Q: The target is a DUF1905 domain-containing protein from an Acidimicrobiia bacterium.

Target sequence: MTDRDGGAGYSFSGRLFQTETEAAWVFVGLPAEAADEIAEATTPGRGFGSIRVTARIGSTEWQTSLFPSREFGTYLLPIKRAVRERERIDTGESADVWICLIEQ

Starting minibinder: DREFEIQLNWFKNLFVAFFGPSERQVRRFKELLRKKMREMIRQGVDLAEMTINERLKVVREIANIVLSQ

The predicted pose of the binder on its target:
Amino acid sequence: MTDRDGGAGYSFSGRLFQTETEAAWVFVGLPAEAADEIAEATTPGRGFGSIRVTARIGSTEWQTSLFPSREFGTYLLPIKRAVRERERIDTGESADVWICLIEQ
Amino acid sequence: DREFEIQLNWFKNLFVAFFGPSERQVRRFKELLRKKMREMIRQGVDLAEMTINERLKVVREIANIVLSQ
């Protein structure tokens, strides 16, 4: 998988899931290798908070954040409804995701 | 103080990520969030150890207030 941009971009396939308590909260988790790259690219302290990214699925690109989760052992990427509607994807499906860190 | 701001940005960024709020709504969210965070800390909550579901409940509570304005 090649980097599409000159920045710290990462591509992966992830399955959309929703949290137990709210159907509106849909995420994908970063696979281990992408999460390791993110952790190495961030300073201590920043790795404990959210990290701003540009994300792309299909033809839709948007700005959002990665959210560290000890529960899931990785960063979670939120997939808002507008993106899901435009790309016609939902919970249980897999998507090819590209992310790139935004400099703070 | 640094940890407080890290957690504040975590919650605020989640609100932004899911709701696409206006700048005014983000400012209102942050106002209410600071009050809620101070209350939780006073009650002994370790914000850094909150689970994703606990965090989402806080975001939803405050978002419901802000978005109803």

A: Every structure and outcome here is a prediction, with no binding measurements behind it.

Q: What does N9K+N13S do in the binder's first helix?

A: It comes out ahead in the prediction and becomes the baseline. Binder N9 only grazes target S50, whereas K9 hydrogen-bonds to its backbone. S13 keeps asparagine's hydrogen bond to S50 and its contact with target F67. Elsewhere, binder W10 gains a hydrogen bond to the backbone of target P68. Lysine's longer reach may help, but neither mutation can be credited alone.

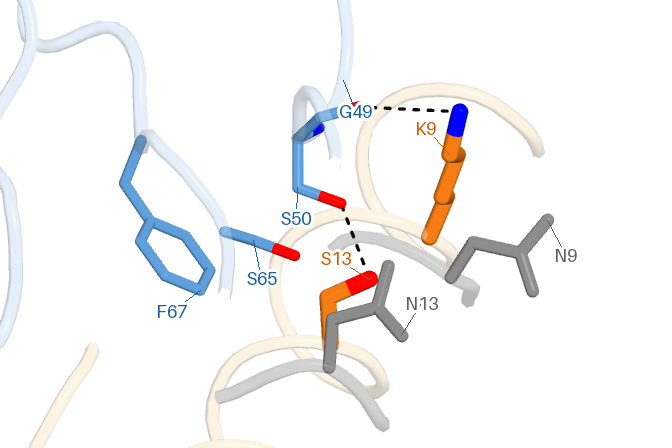
N9K+N13S near target S50 and F67, with old side chains in gray, new ones in orange and target residues in blue. Only one of the repeated predictions is pictured each time, with dashes for its possible hydrogen bonds; the discussion ignores those that don't recur across predictions.

Q: What about A17F+F19I, further along that helix?

A: This candidate underperforms badly in silico, with no reliable binding arrangement. In the baseline, binder A17 rests against target F67 and binder F19 against target W25. Phenylalanine may be too bulky at 17, or isoleucine may be a poor replacement for the ring at 19.

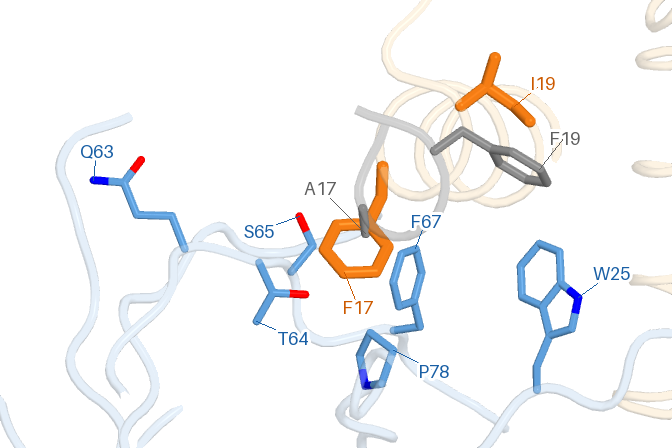
A17F+F19I with target W25, F67 and P78.

Q: How does A48E+L56P fare?

A: It falls far behind in the prediction, and its placement is uncertain. Binder A48, in a loop, only brushes target R70, while L56 in the third helix lies against target T19, W25 and F27. Proline could both distort that helix and remove hydrophobic contact, though A48E may contribute too.

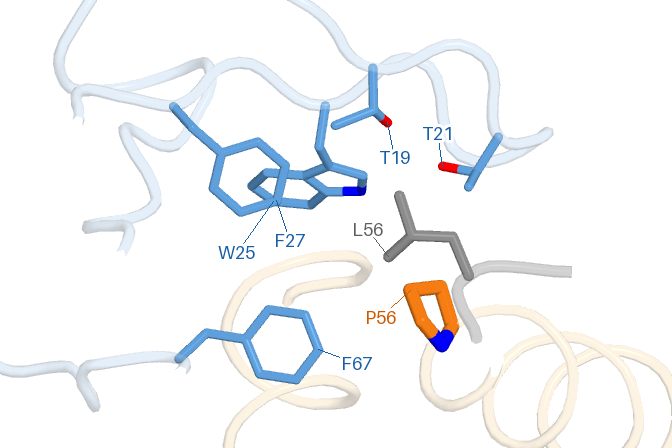
L56P with target T19, W25 and F27.

Q: And L14H, in the first helix?

A: The modelled interaction gets much weaker, and no dependable pose emerges. Binder L14 nestles among the target's aromatic W25, F27 and F67. A polar histidine probably pays for leaving water there without finding a suitable hydrogen-bond partner.

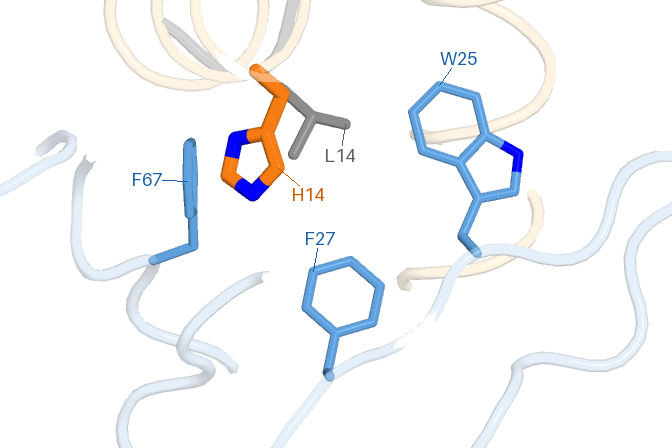
L14H laid onto the baseline's pose, with target W25, F27 and F67.

Q: What happens with K9L?

A: The prediction is essentially unchanged, so the baseline keeps K9. Leucine gives up the hydrogen bond to the backbone of target S50 and only skims G49 and S50. That bond apparently matters little by itself.

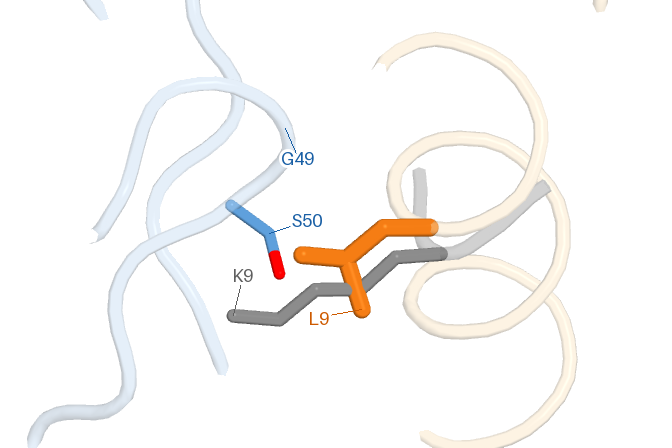
K9L beside target G49 and S50.

Q: What does I6G do near the start of the first helix?

A: It performs about the same in silico and is not kept. Binder I6 leans on target F48, in a loop, whereas glycine hardly reaches it. Binder L56 also loses touch with target F27. Losing a whole side chain at so little cost suggests that position 6 is peripheral.

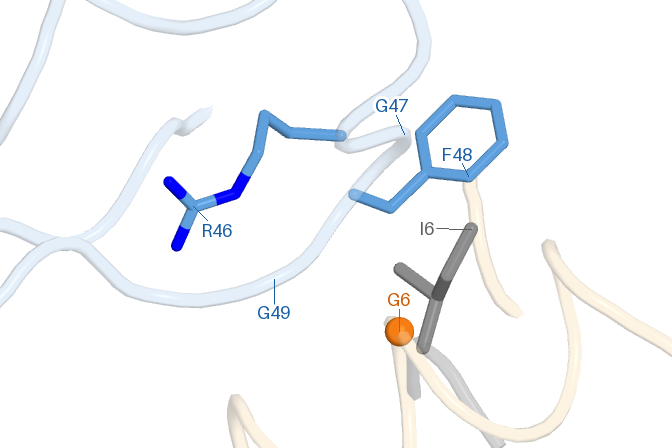
I6G beside target F48 and G49.

Q: How about F18L+I52H?

A: The candidate lands far behind in the prediction, without a trustworthy pose. Binder F18, in the first helix, contacts target W25, F27 and P78. Binder I52, in the third, contacts target T19, F72 and L76 and makes a backbone hydrogen bond with E71. Shrinking the first or making the second polar could each spoil this largely hydrophobic fit.

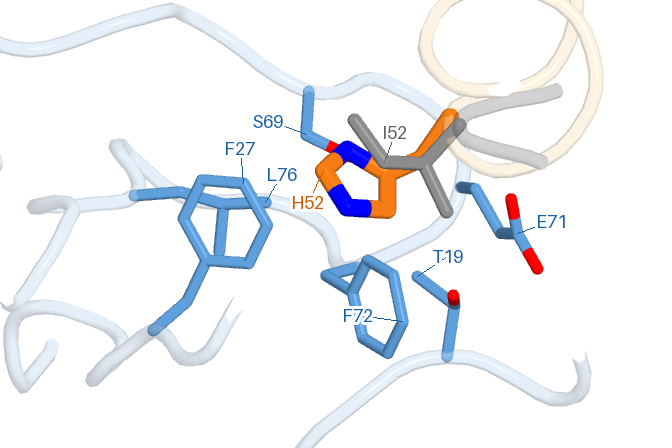
I52H with target T19, E71, F72 and L76.

Q: What comes of I6M?

A: The modelled interaction holds steady, and the baseline stays. Methionine lies against target F48 much as isoleucine does. Together with the glycine result, this suggests that side-chain size counts for little here.

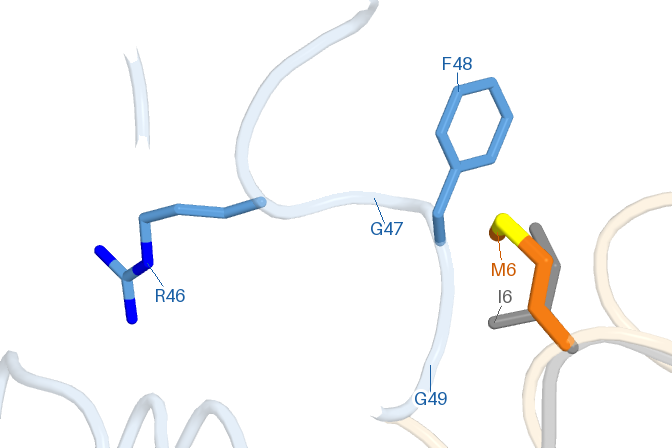
I6M beside target F48.

Q: And W10L, one helical turn along?

A: It outperforms the baseline in silico and takes its place. Binder W10 contacts target F67 and P68 and hydrogen-bonds to the P68 backbone, while leucine keeps only the F67 contact. Elsewhere, binder A17 gains contact with target P78, and binder N53 hydrogen-bonds to target T19.

There are losses too: binder L14 leaves target W25 and F27, and binder K9 loses its bond to target S50 and sits near the like-charged R46. The smaller side chain may let the binder settle differently, but the contacts alone don't explain the gain.

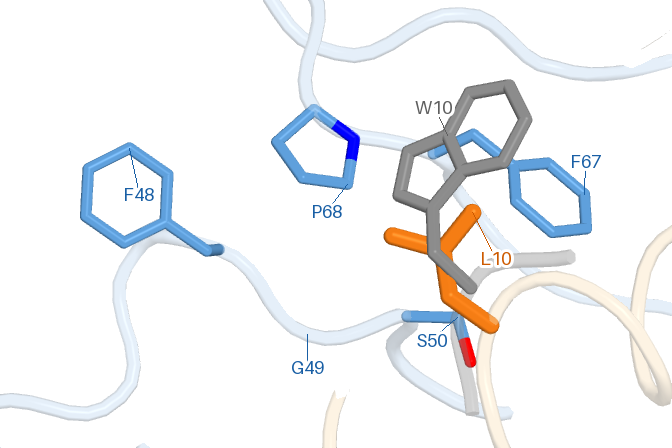
W10L with target F67 and P68.

Q: What does L56K+R60Y do in the third helix?

A: The modelled interaction weakens sharply, leaving no credible arrangement. Binder L56 lies against target W25 and F27, and binder R60 contacts W25 and forms a salt bridge with target E22. The pair puts a charge at an aromatic surface and removes the charge needed for that bridge. Either could be costly.

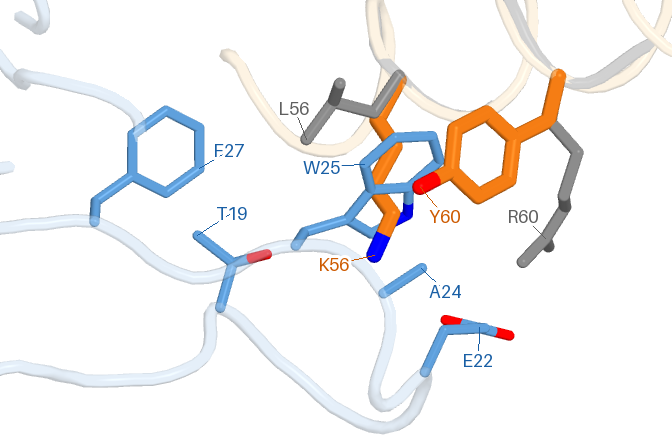
L56K+R60Y laid onto the baseline's pose, with target E22, W25 and F27.

Q: How does K9S compare?

A: It comes out level in the prediction, so K9 remains. Serine removes the positive charge near target R46 but makes no lasting contact of its own. As with leucine, the result suggests a tolerant position.

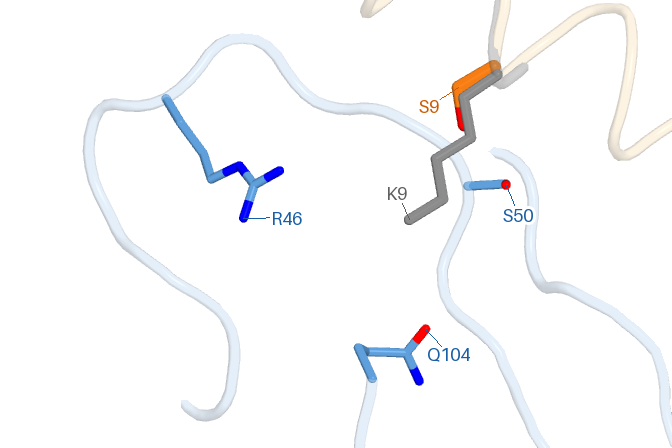
K9S with target R46 and S50.

Q: What about T51V, in the loop just before the third helix?

A: It underperforms by a wide margin in silico. Threonine and valine both touch target E71 only lightly, and neighbouring binder I52 loses contact with target F27. These contacts hardly explain so large a drop. One possibility is that threonine's hydroxyl caps the start of the helix, which valine cannot do.

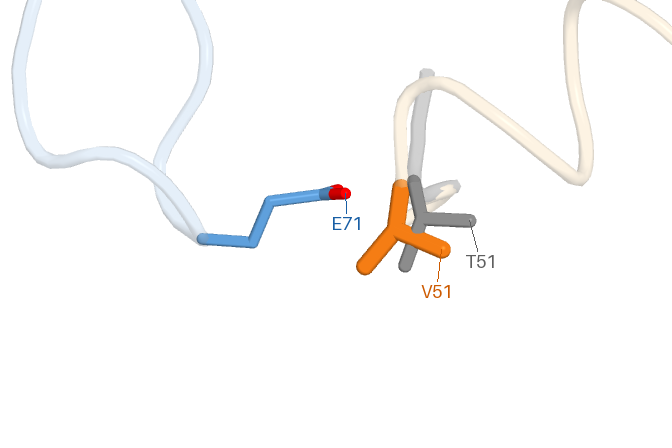
T51V beside target E71.

Q: And A17D+L56M?

A: This pair ends up far behind in the prediction. Binder A17 sits against target F67 and P78. Aspartate instead forms a salt bridge with target R52, touches T64 and hydrogen-bonds to S65. At binder position 56, methionine keeps target W25 but loses F27, and binder N53 swaps its hydrogen bond from target T19 to the E20 backbone. The new polar contacts may not repay the lost hydrophobic fit, though the cost can't be assigned to either mutation.

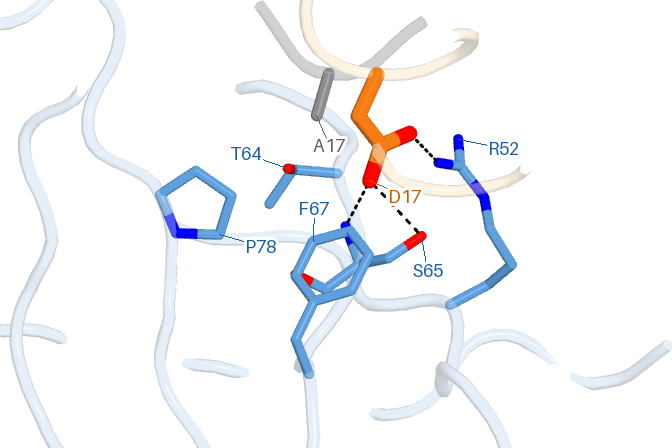
A17D with target R52, S65, F67 and P78.

Q: What is the effect of L56G?

A: The modelled interaction becomes far weaker. Where leucine covers target W25 and F27, glycine scarcely reaches W25. Binder L14 and V59 pick up contact with W25, but binder L10 loses target F67 and binder A17 loses target P78. This single mutation suggests that L56 helps seat the whole interface, although glycine may also loosen the helix.

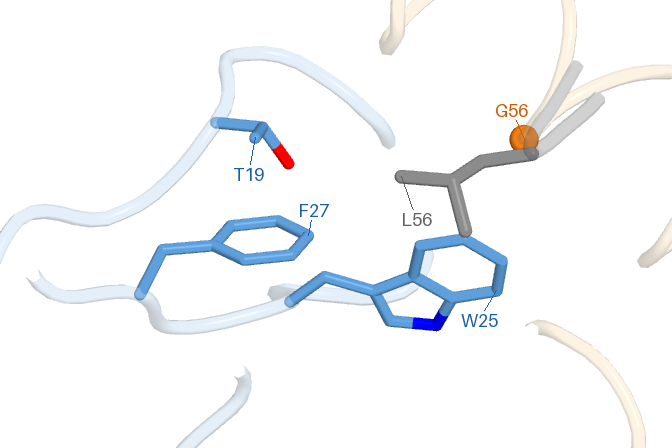
L56G with target W25 and F27.

Q: How does L14F+I52V do?

A: In silico, it underperforms heavily. Binder F14 adds target F27 to leucine's contact with F67. Binder V52 keeps isoleucine's contacts with target F27 and L76 and adds a backbone hydrogen bond with E71, while binder A17 loses target P78. The contacts give no clear explanation, though a larger residue at 14 and a smaller one at 52 may fit together less snugly.

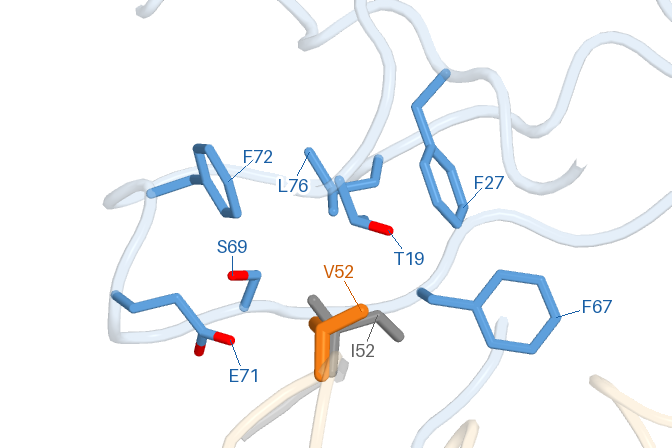
I52V with target F27, E71 and L76.

Q: What happens with S13D?

A: The modelled interaction gets stronger, and this candidate becomes the baseline. Aspartate keeps serine's hydrogen bond to target S50 and its contact with F67, and also rests against S50. Binder K9 now hydrogen-bonds to both the backbone and side chain of S50 and is no longer close to target R46. The carboxylate may be a better hydrogen-bond acceptor, and may also help orient K9 one turn away.

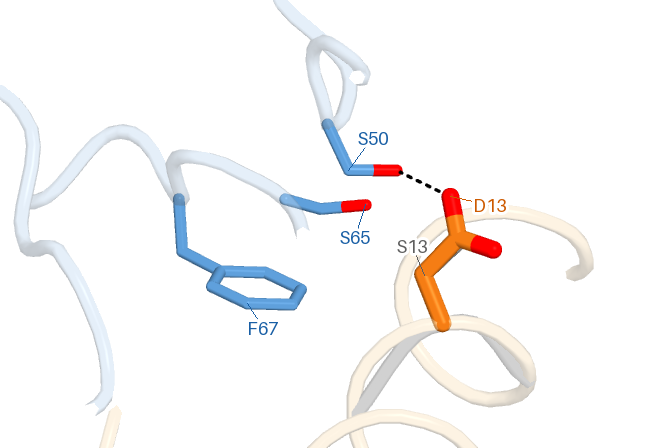
S13D with target S50 and F67.

Q: Which design is best overall?

A: The S13D candidate, which carries N9K+W10L+N13D relative to the start. It comes out far ahead of the starting design in the prediction, and its interface is modelled with confidence.

Final sequence: DREFEIQLKLFKDLFVAFFGPSERQVRRFKELLRKKMREMIRQGVDLAEMTINERLKVVREIANIVLSQ

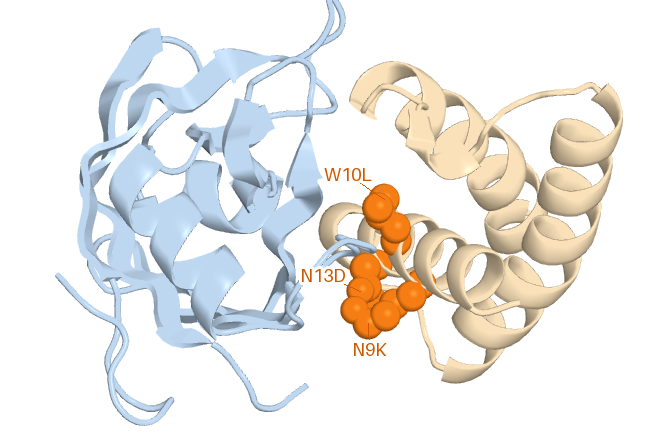
The final complex, with the target in pale blue, the binder in pale orange and the side chains that differ from the start as orange spheres.

Q: What does this target want from a binder?

A: The predictions favor hydrophobic side chains of well-matched size over the target's W25, F27, F67, L76 and P78. In the binder, leucine is preferred to histidine at 14, to glycine at 56 and to tryptophan at 10. A small A17, aromatic F18 and F19, and branched I52 also look worth keeping, though they change only in paired mutations.

Around that core, the predictions favor aspartate at binder position 13, facing target S50, and threonine at 51. In the final model, binder E49 also forms a salt bridge with target R70, binder N53 hydrogen-bonds to target T19, and binder R60 lies against target W25. Binder positions 6 and 9 tolerate the mutations tried.

The predictions argue against putting polar or charged groups into the hydrophobic core, placing glycine or proline at 56, or trading a snug fit for extra contacts.